# Fitting a nanobody to a DUF6922 protein

The surface covered by this nanobody lies on a DUF6922 domain-containing protein from Cytophagales. It combines a loop bearing tryptophan, aspartate, isoleucine and lysine with helices that present aromatic, aliphatic and charged side chains.

Target sequence: MMLKLRRPLFWDIKESDIEKVIAESPEWVIPRVFDYGTLADIREVINLYGEEKTKEMLSRNKMKPLVRSMAYLFLQFDPEKRYAS

Starting nanobody: QVQLQESGGGLVQAGGSLRLSCAASGSIDDGYPVGWYRQAPGKQRELVAHSLFRRYTDYADSVKGRFTISRDNAKNTVYLQMNSLKPEDTAVYYCNAKEPLYGGGSEDYWGQGTQVTVSS

Predicted complex (target, then binder):
């Protein structure tokens, strides 16, 4: 099975579990990538799960400030209305 | 700048139980990973238990079914319940927190350790 996301994003996951976590736990993976990933990592996670799933997963919990900024930047997604135009 | 304080170690007979606590202070975010490691004399420090989120908990094979990690986020405290203790569990137990870095990876923080001694 091919890893679709960079291993450094999973510093606290046993290497043999990373593929399973990516497949089964997008609700944890997506916010982590938005918070600690590079811009390329964020594009890759959106490509991996799709825009709608990514928005859904990000909306489940209050977003940290950086996650909120990245969601707005990449997805035009601002559910807490922090970036009123 | 994270500070970790372990407590709850001591001497216990084989078959007994102990509960270790790790209180975190400083700039640690609520919910970022805190785990337990141990080091016996003359051996390398090894992972005992690490819980990251609801569906991801990693235990050393030698402690599965006997030890349980749990978390009280309101107190910023992680617990290790140790049941059915064996002399082989004798070690210094350390609390560890992994502070995330931008772009991946982490910086490790360690507590001072608490001695657990299991007599036969």
């Amino acid at each position: 099975m091919m890893l679709k996301l960079r291993r450094p994003l999973f510093w606290d996951i046993k290497e043999s579990d990373i593929e399973k976590v990516i497949a089964e736990s997008p609700e944890w993976v997506i916010p982590r990538v938005f918070d600690y990933g590079t811009l390329a990592d964020i594009r890759e996670v959106i490509n991996l799960y799709g825009e709608e799933k990514t928005k859904e997963m990000l909306s489940r919990n209050k977003m940290k400030p950086l996650v909120r900024s990245m969601a707005y930047l990449f997805l035009q997604f601002d559910p807490e209305k922090r970036y009123a135009s | 700048q994270v500070q970790l304080q372990e407590s709850g170690g001591g001497l216990v007979q084989a078959g007994g139980s102990l509960r270790l606590s790790c209180a975190a202070s400083g700039s640690i975010d609520d919910g970022y990973p805190v785990g337990w490691y141990r080091q016996a004399p003359g051996k390398q420090r090894e992972l005992v238990a690490h819980s990251l989120f609801r569906r991801y908990t990693d235990y050393a094979d030698s402690v599965k079914g006997r030890f349980t990690i749990s978390r009280d986020n309101a107190k910023n405290t992680v617990y290790l319940q140790m049941n059915s203790l064996k002399p082989e569990d004798t070690a210094v137990y350390y609390c560890n927190a992994k502070e995330p870095l931008y772009g991946g990876g982490s910086e490790d923080y360690w507590g001072q350790g608490t001695q657990v001694t299991v007599s036969s």

In the starting model, the binder's CDR1 touched target Asp12, CDR2 lay against residues between Asp12 and Trp28, and CDR3 reached Arg6, Pro8, Trp11, Asp12 and Tyr36. All structures and binding effects described here were computed, not measured. Each variant was made from the best design so far, called the parent.

## 1. Y56H/G103I

With Y56H/G103I, binding was predicted to be far poorer. In the parent, binder Tyr56 rested on target Ile13, Asp17 and Val21 and hydrogen-bonded to Asp17 and the Lys14 backbone. The backbone of binder Gly103 bonded to target Arg6 and Tyr36. The variant could not be placed reliably, and either change may have been responsible.

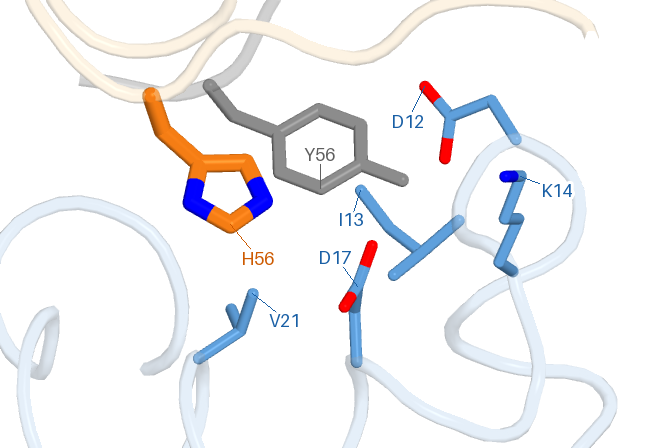
Y56H is shown with the old side chain gray, the new one orange, and target residues including Ile13, Asp17 and Val21 blue. Dashes in these pictures mark polar contacts in a single prediction; the text counts only contacts that most of the models share.

## 2. F53Y

The binder bearing F53Y was expected to hold the target far less well than the parent. Its CDR2 residue Phe53 had nestled against target Ser25 and Trp28. Tyrosine adds only a hydroxyl, so the site may lack room or a partner for that group, although no dependable structure emerged to show this.

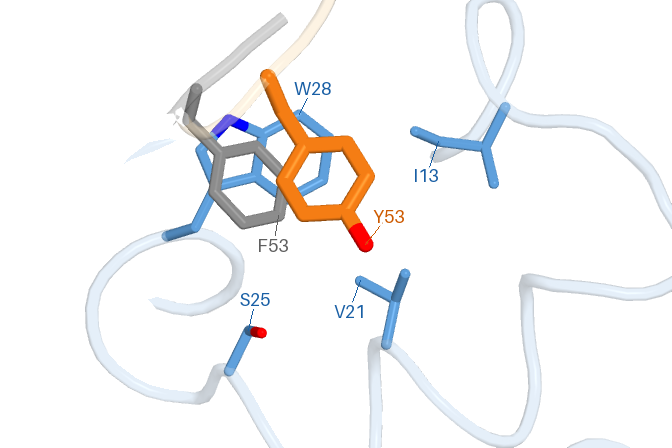
F53Y appears beside target Val21, Ser25 and Trp28.

## 3. P33I/G103N

The computed effect of P33I/G103N on binding was strongly unfavorable. Binder Pro33, in CDR1, had lain against target Asp12, while Gly103 made its bonds through the CDR3 backbone. Replacing proline and glycine could have reshaped either loop, but the new contacts were uncertain.

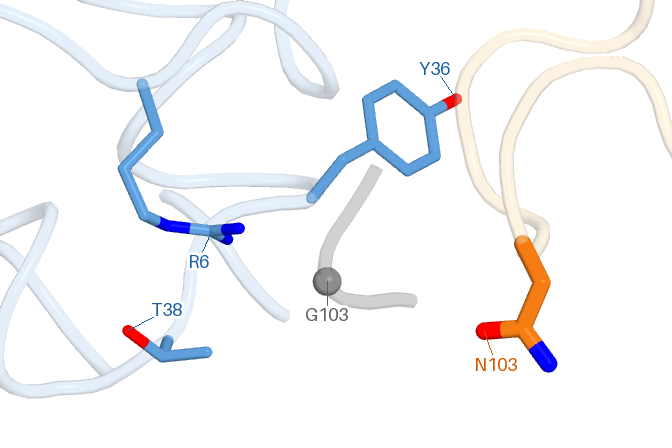
G103N is overlaid on the parent's pose near target Arg6, Tyr36 and Thr38.

## 4. K98L

Modeling suggested that K98L greatly loosened binding, leaving no well-defined complex. Lys98, in the binder's CDR3, had contacted target Trp11 and Asp12. Lysine can offer hydrocarbon to an indole and positive charge to a nearby carboxylate; shorter, uncharged leucine probably suited this pairing less well.

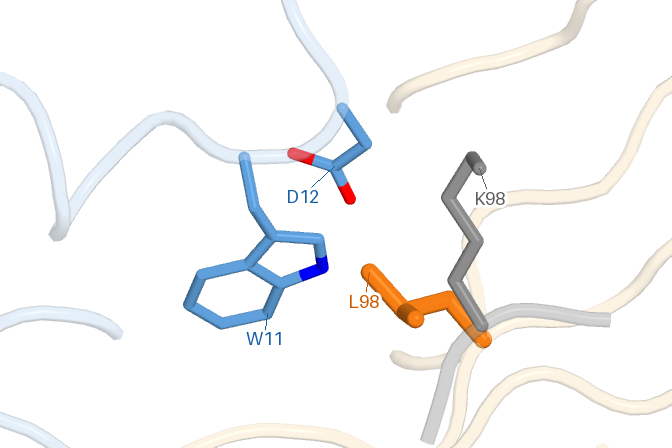
K98L is superimposed on the parent's pose beside target Trp11 and Asp12.

## 5. D29E/G103P

For the D29E/G103P variant, predicted binding was much weaker than the parent's. Binder Asp29, in CDR1, had only grazed target Tyr36 and Lys64. Proline lacks an amide hydrogen and restricts the backbone, so it may have disrupted the bonds made by binder Gly103. The variant's placement was unclear, and neither change was isolated.

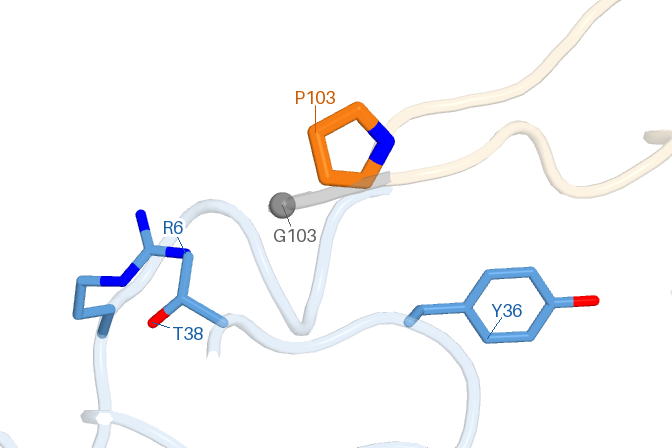
G103P is shown with target Arg6, Tyr36 and Thr38.

## 6. Y56F/D58E

When Y56F/D58E was made, expected binding became far poorer. Phenylalanine removed the hydroxyl from binder Tyr56, a likely source of its hydrogen bonding, while glutamate lengthened binder Asp58, which had formed a salt bridge with target Lys14. No trustworthy arrangement emerged, and the two effects could not be separated.

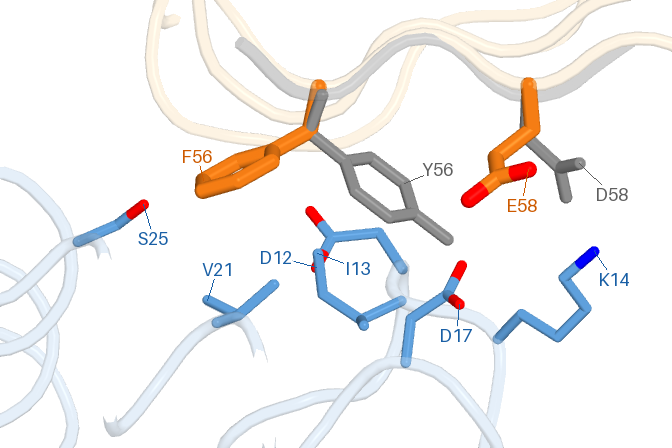
Y56F/D58E is overlaid on the parent's pose near target Ile13, Lys14 and Asp17.

## 7. D29L/Y56H

The binder carrying D29L/Y56H was predicted to attach far less well than the parent, and its orientation was uncertain. Leucine removed a charge at the interface edge. Histidine, smaller and more polar than tyrosine, may have covered target Ile13 and Val21 poorly, though it was again accompanied by another change.

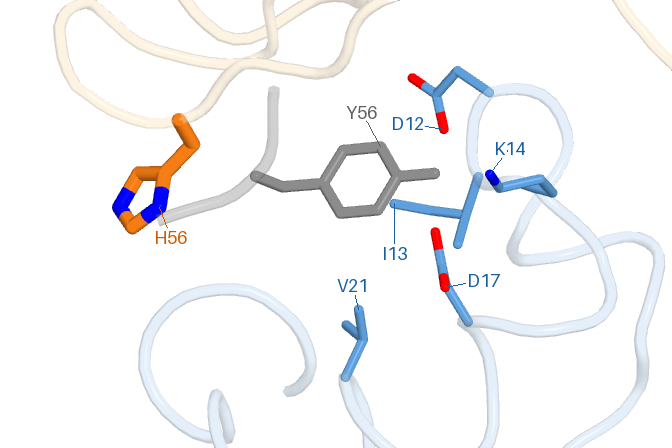
Y56H is superimposed on the parent's pose beside target Ile13, Asp17 and Val21.

## 8. R55L

The calculated effect of R55L on binding was unfavorable. Arg55, in the binder's CDR2, had hydrogen-bonded to target Ser25 and the Glu24 backbone. A leucine side chain cannot make such bonds and presumably matched this acidic patch less well, but its own contacts could not be established.

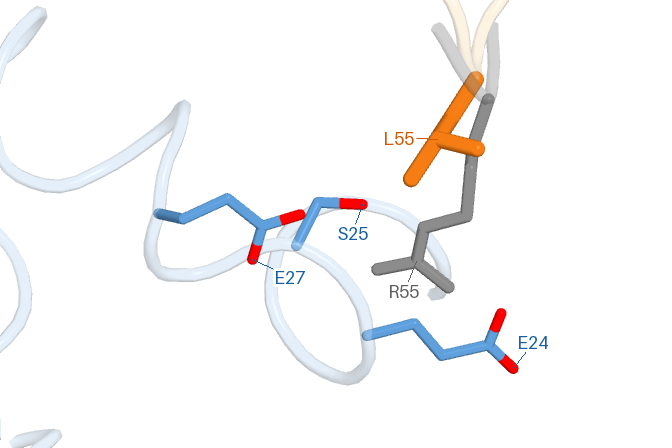
R55L appears with target Glu24, Ser25 and Glu27.

## 9. D29E/G105I

The model indicated that D29E/G105I sharply loosened binding. Gly105, in the binder's CDR3, had shared a backbone hydrogen bond with target Pro8, whereas binder Asp29 was peripheral. With no reliable geometry for the variant, the contacts did not reveal which change mattered.

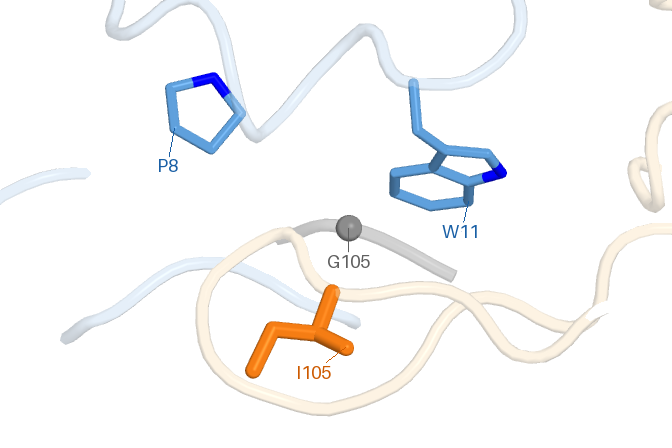
G105I is overlaid on the parent's pose near target Pro8 and Trp11.

## 10. L52I/Y56R

The L52I/Y56R variant had much weaker computed binding than the parent. Binder Leu52, in CDR2, had fitted against target Asp12, Ile13 and Trp28. Isoleucine moved the branch toward the backbone, and arginine replaced the Tyr56 ring with a flexible, charged chain. Either might have disturbed packing around target Ile13, but the complex remained ill-defined.

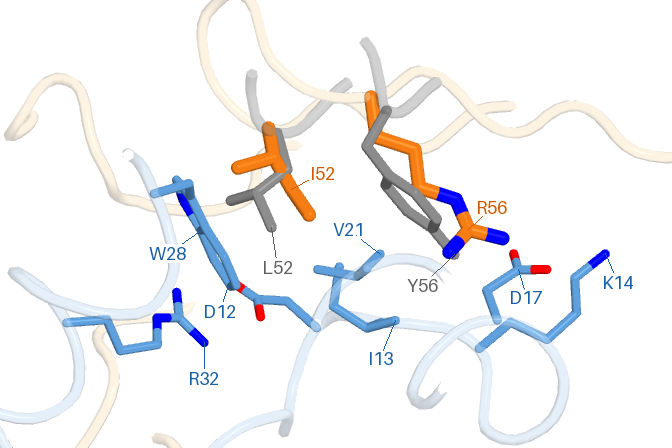
L52I/Y56R is superimposed on the parent's pose among target Ile13, Asp17, Val21 and Trp28.

## 11. S106G

With S106G, binding was expected to be far poorer. Ser106, in the binder's CDR3, had leaned on target Trp11. Glycine removed that side chain and extended a run of glycines, perhaps making the loop too flexible; no convincing placement was found.

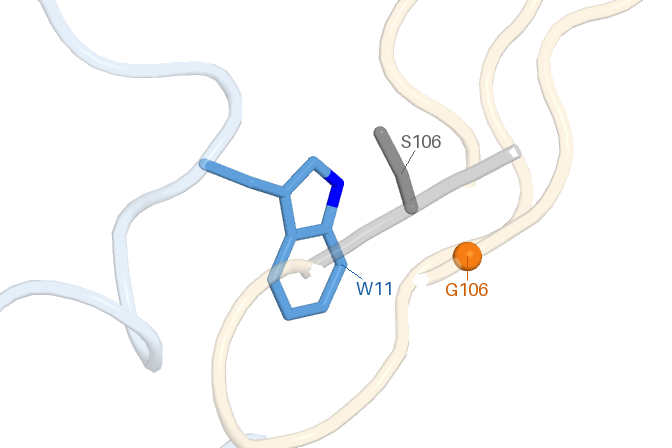
S106G is overlaid on the parent's pose beside target Trp11.

## 12. R55F/G105L

The binder bearing R55F/G105L was predicted to grip the target less well than the parent. Phenylalanine could not reproduce the hydrogen bonds of binder Arg55, and leucine added bulk where binder Gly105 had met target Pro8. The new contacts were unresolved, and the starting design remained the parent.

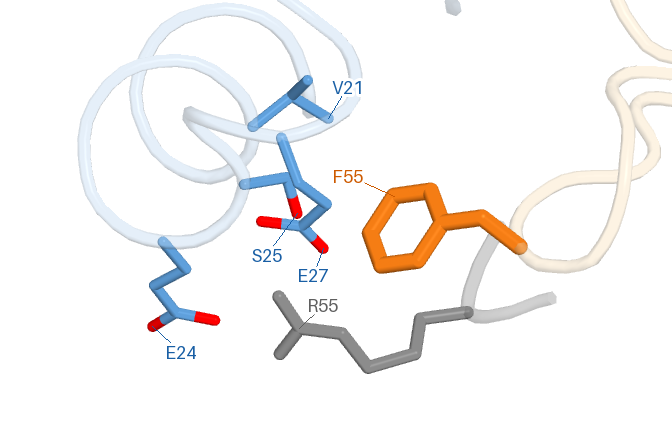
R55F is shown near target Glu24, Ser25 and Glu27.

## 13. P33T/S106Y

The computed effect of P33T/S106Y on binding was favorable. Whereas binder Pro33 had touched target Asp12, Thr33 met Trp11, as did the new Tyr106. Together they may have enclosed the indole more fully, though neither could be credited alone.

The binder's CDR2 contacts also shifted. Phe53 left target Ser25 for Pro31 and Arg32, and its backbone bonded to Trp28. Binder Leu52 lost contact with target Trp28, and binder Arg55 lost its bond to the target's Glu24 backbone. This variant became the parent.

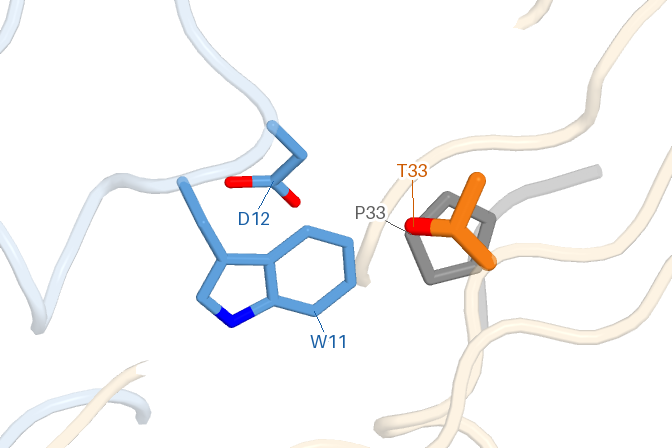
P33T appears beside target Trp11 and Asp12.

## 14. L52V

The modeled complex suggested that L52V tightened binding. Binder Leu52 had by now only brushed target Asp12, but Val52 settled against Asp12, Ile13 and Trp28. The shorter nonpolar side chain probably let CDR2 seat more closely.

Binder Tyr56 regained contact with target Asp17 and its bond to the Lys14 backbone, while the backbone of binder Gly31 bonded to target Arg32. Binder Phe53 gave up its recently acquired interactions. L52V was carried forward.

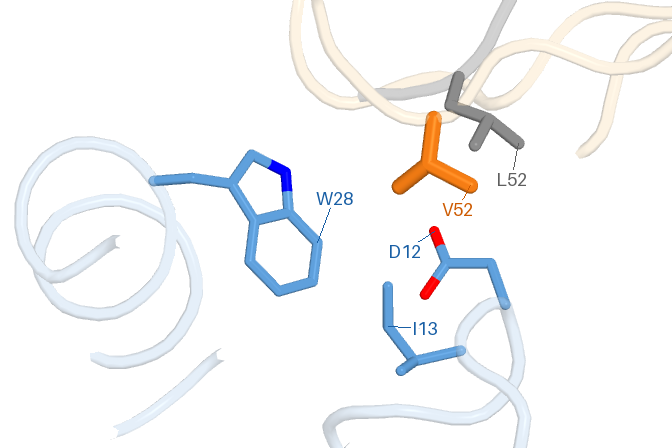
L52V is shown among target Asp12, Ile13 and Trp28.

## 15. V52T

For the V52T variant, predicted binding was weaker than the parent's. Threonine resembles valine in shape but replaces a methyl with a hydroxyl. Binder Thr52 gained a hydrogen bond to target Asp12 and still met Trp28, but lost Ile13. The bond apparently did not repay the lost nonpolar contact, and valine was retained.

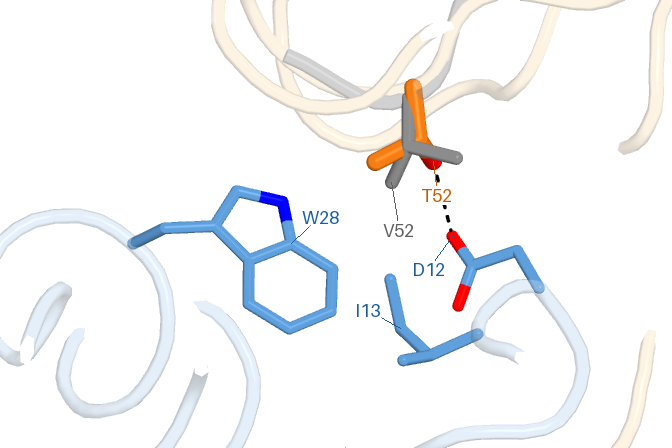
V52T appears with target Asp12, Ile13 and Trp28.

## 16. F53L

When F53L was made, computed binding became far poorer. Binder Phe53 had spanned target Val21, Ser25 and Trp28, whereas leucine scarcely reached Trp28. The binder also lost the Val52 contact with target Ile13, the Arg55 salt bridge to target Glu27 and the Tyr56 bond to target Lys14. The ring therefore seemed to brace much of CDR2, and phenylalanine stayed.

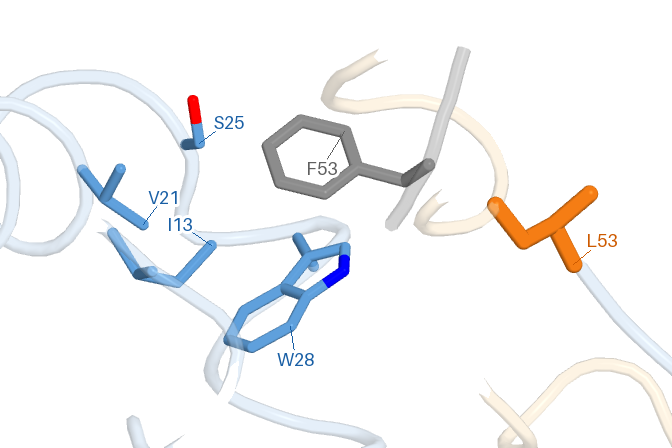
F53L is shown beside target Ile13, Val21, Ser25 and Trp28.

## 17. D58E/G105I

The binder carrying D58E/G105I was predicted to hold the target better than the parent. Yet binder Glu58 only skimmed target Lys14, losing the salt bridge. Binder Ile105 lightly touched target Trp11 without glycine's backbone bonds to Pro8 and Trp11, and the bond from binder Gly31 to target Arg32 disappeared.

These contacts did not explain the gain. Each change had earlier appeared in a much poorer variant, suggesting that the accompanying change or the parent mattered. Both were kept.

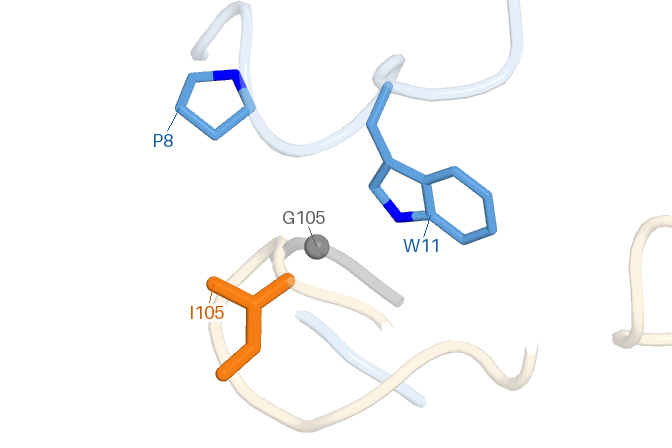
G105I appears near target Pro8 and Trp11.

## The final design

The best design combined P33T/L52V/D58E/G105I/S106Y. Its modeled interface was well defined, and its predicted binding was far better than that of the starting nanobody.

Final sequence: QVQLQESGGGLVQAGGSLRLSCAASGSIDDGYTVGWYRQAPGKQRELVAHSVFRRYTEYADSVKGRFTISRDNAKNTVYLQMNSLKPEDTAVYYCNAKEPLYGGIYEDYWGQGTQVTVSS

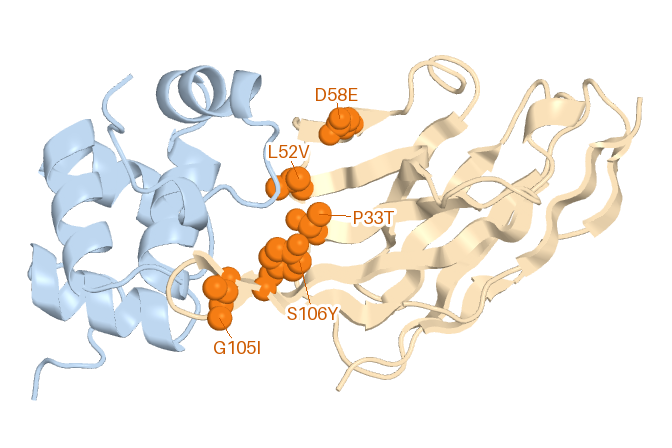
The final complex shows the target in pale blue, the binder in pale orange and the changed side chains as orange spheres.

## What this target wants from a binder

Around target Ile13, Val21 and Trp28, the predictions favored a closely fitted CDR2: compact, nonpolar Val52, aromatic Phe53, and Tyr56, which combined packing with hydrogen bonds to target Lys14 and Asp17. At the margins, binder Arg55 paired with target Glu27, and binder Asp29 with target Lys64.

Around target Trp11, the favored binder gathered Thr33, Lys98, Pro100 and Tyr106. Its Thr33 and His50 hydrogen-bonded to target Asp12, and its Gly103 backbone bonded to target Arg6 and Tyr36.

The predictions argued against threonine at binder position 52, tyrosine or leucine at 53, leucine in place of the positive charges at 55 and 98, and glycine at 106. They also favored keeping Tyr56 and Gly103, although these were replaced only in paired changes. Positions 58 and 105 accepted larger side chains in one combination, so changes there are best judged in context.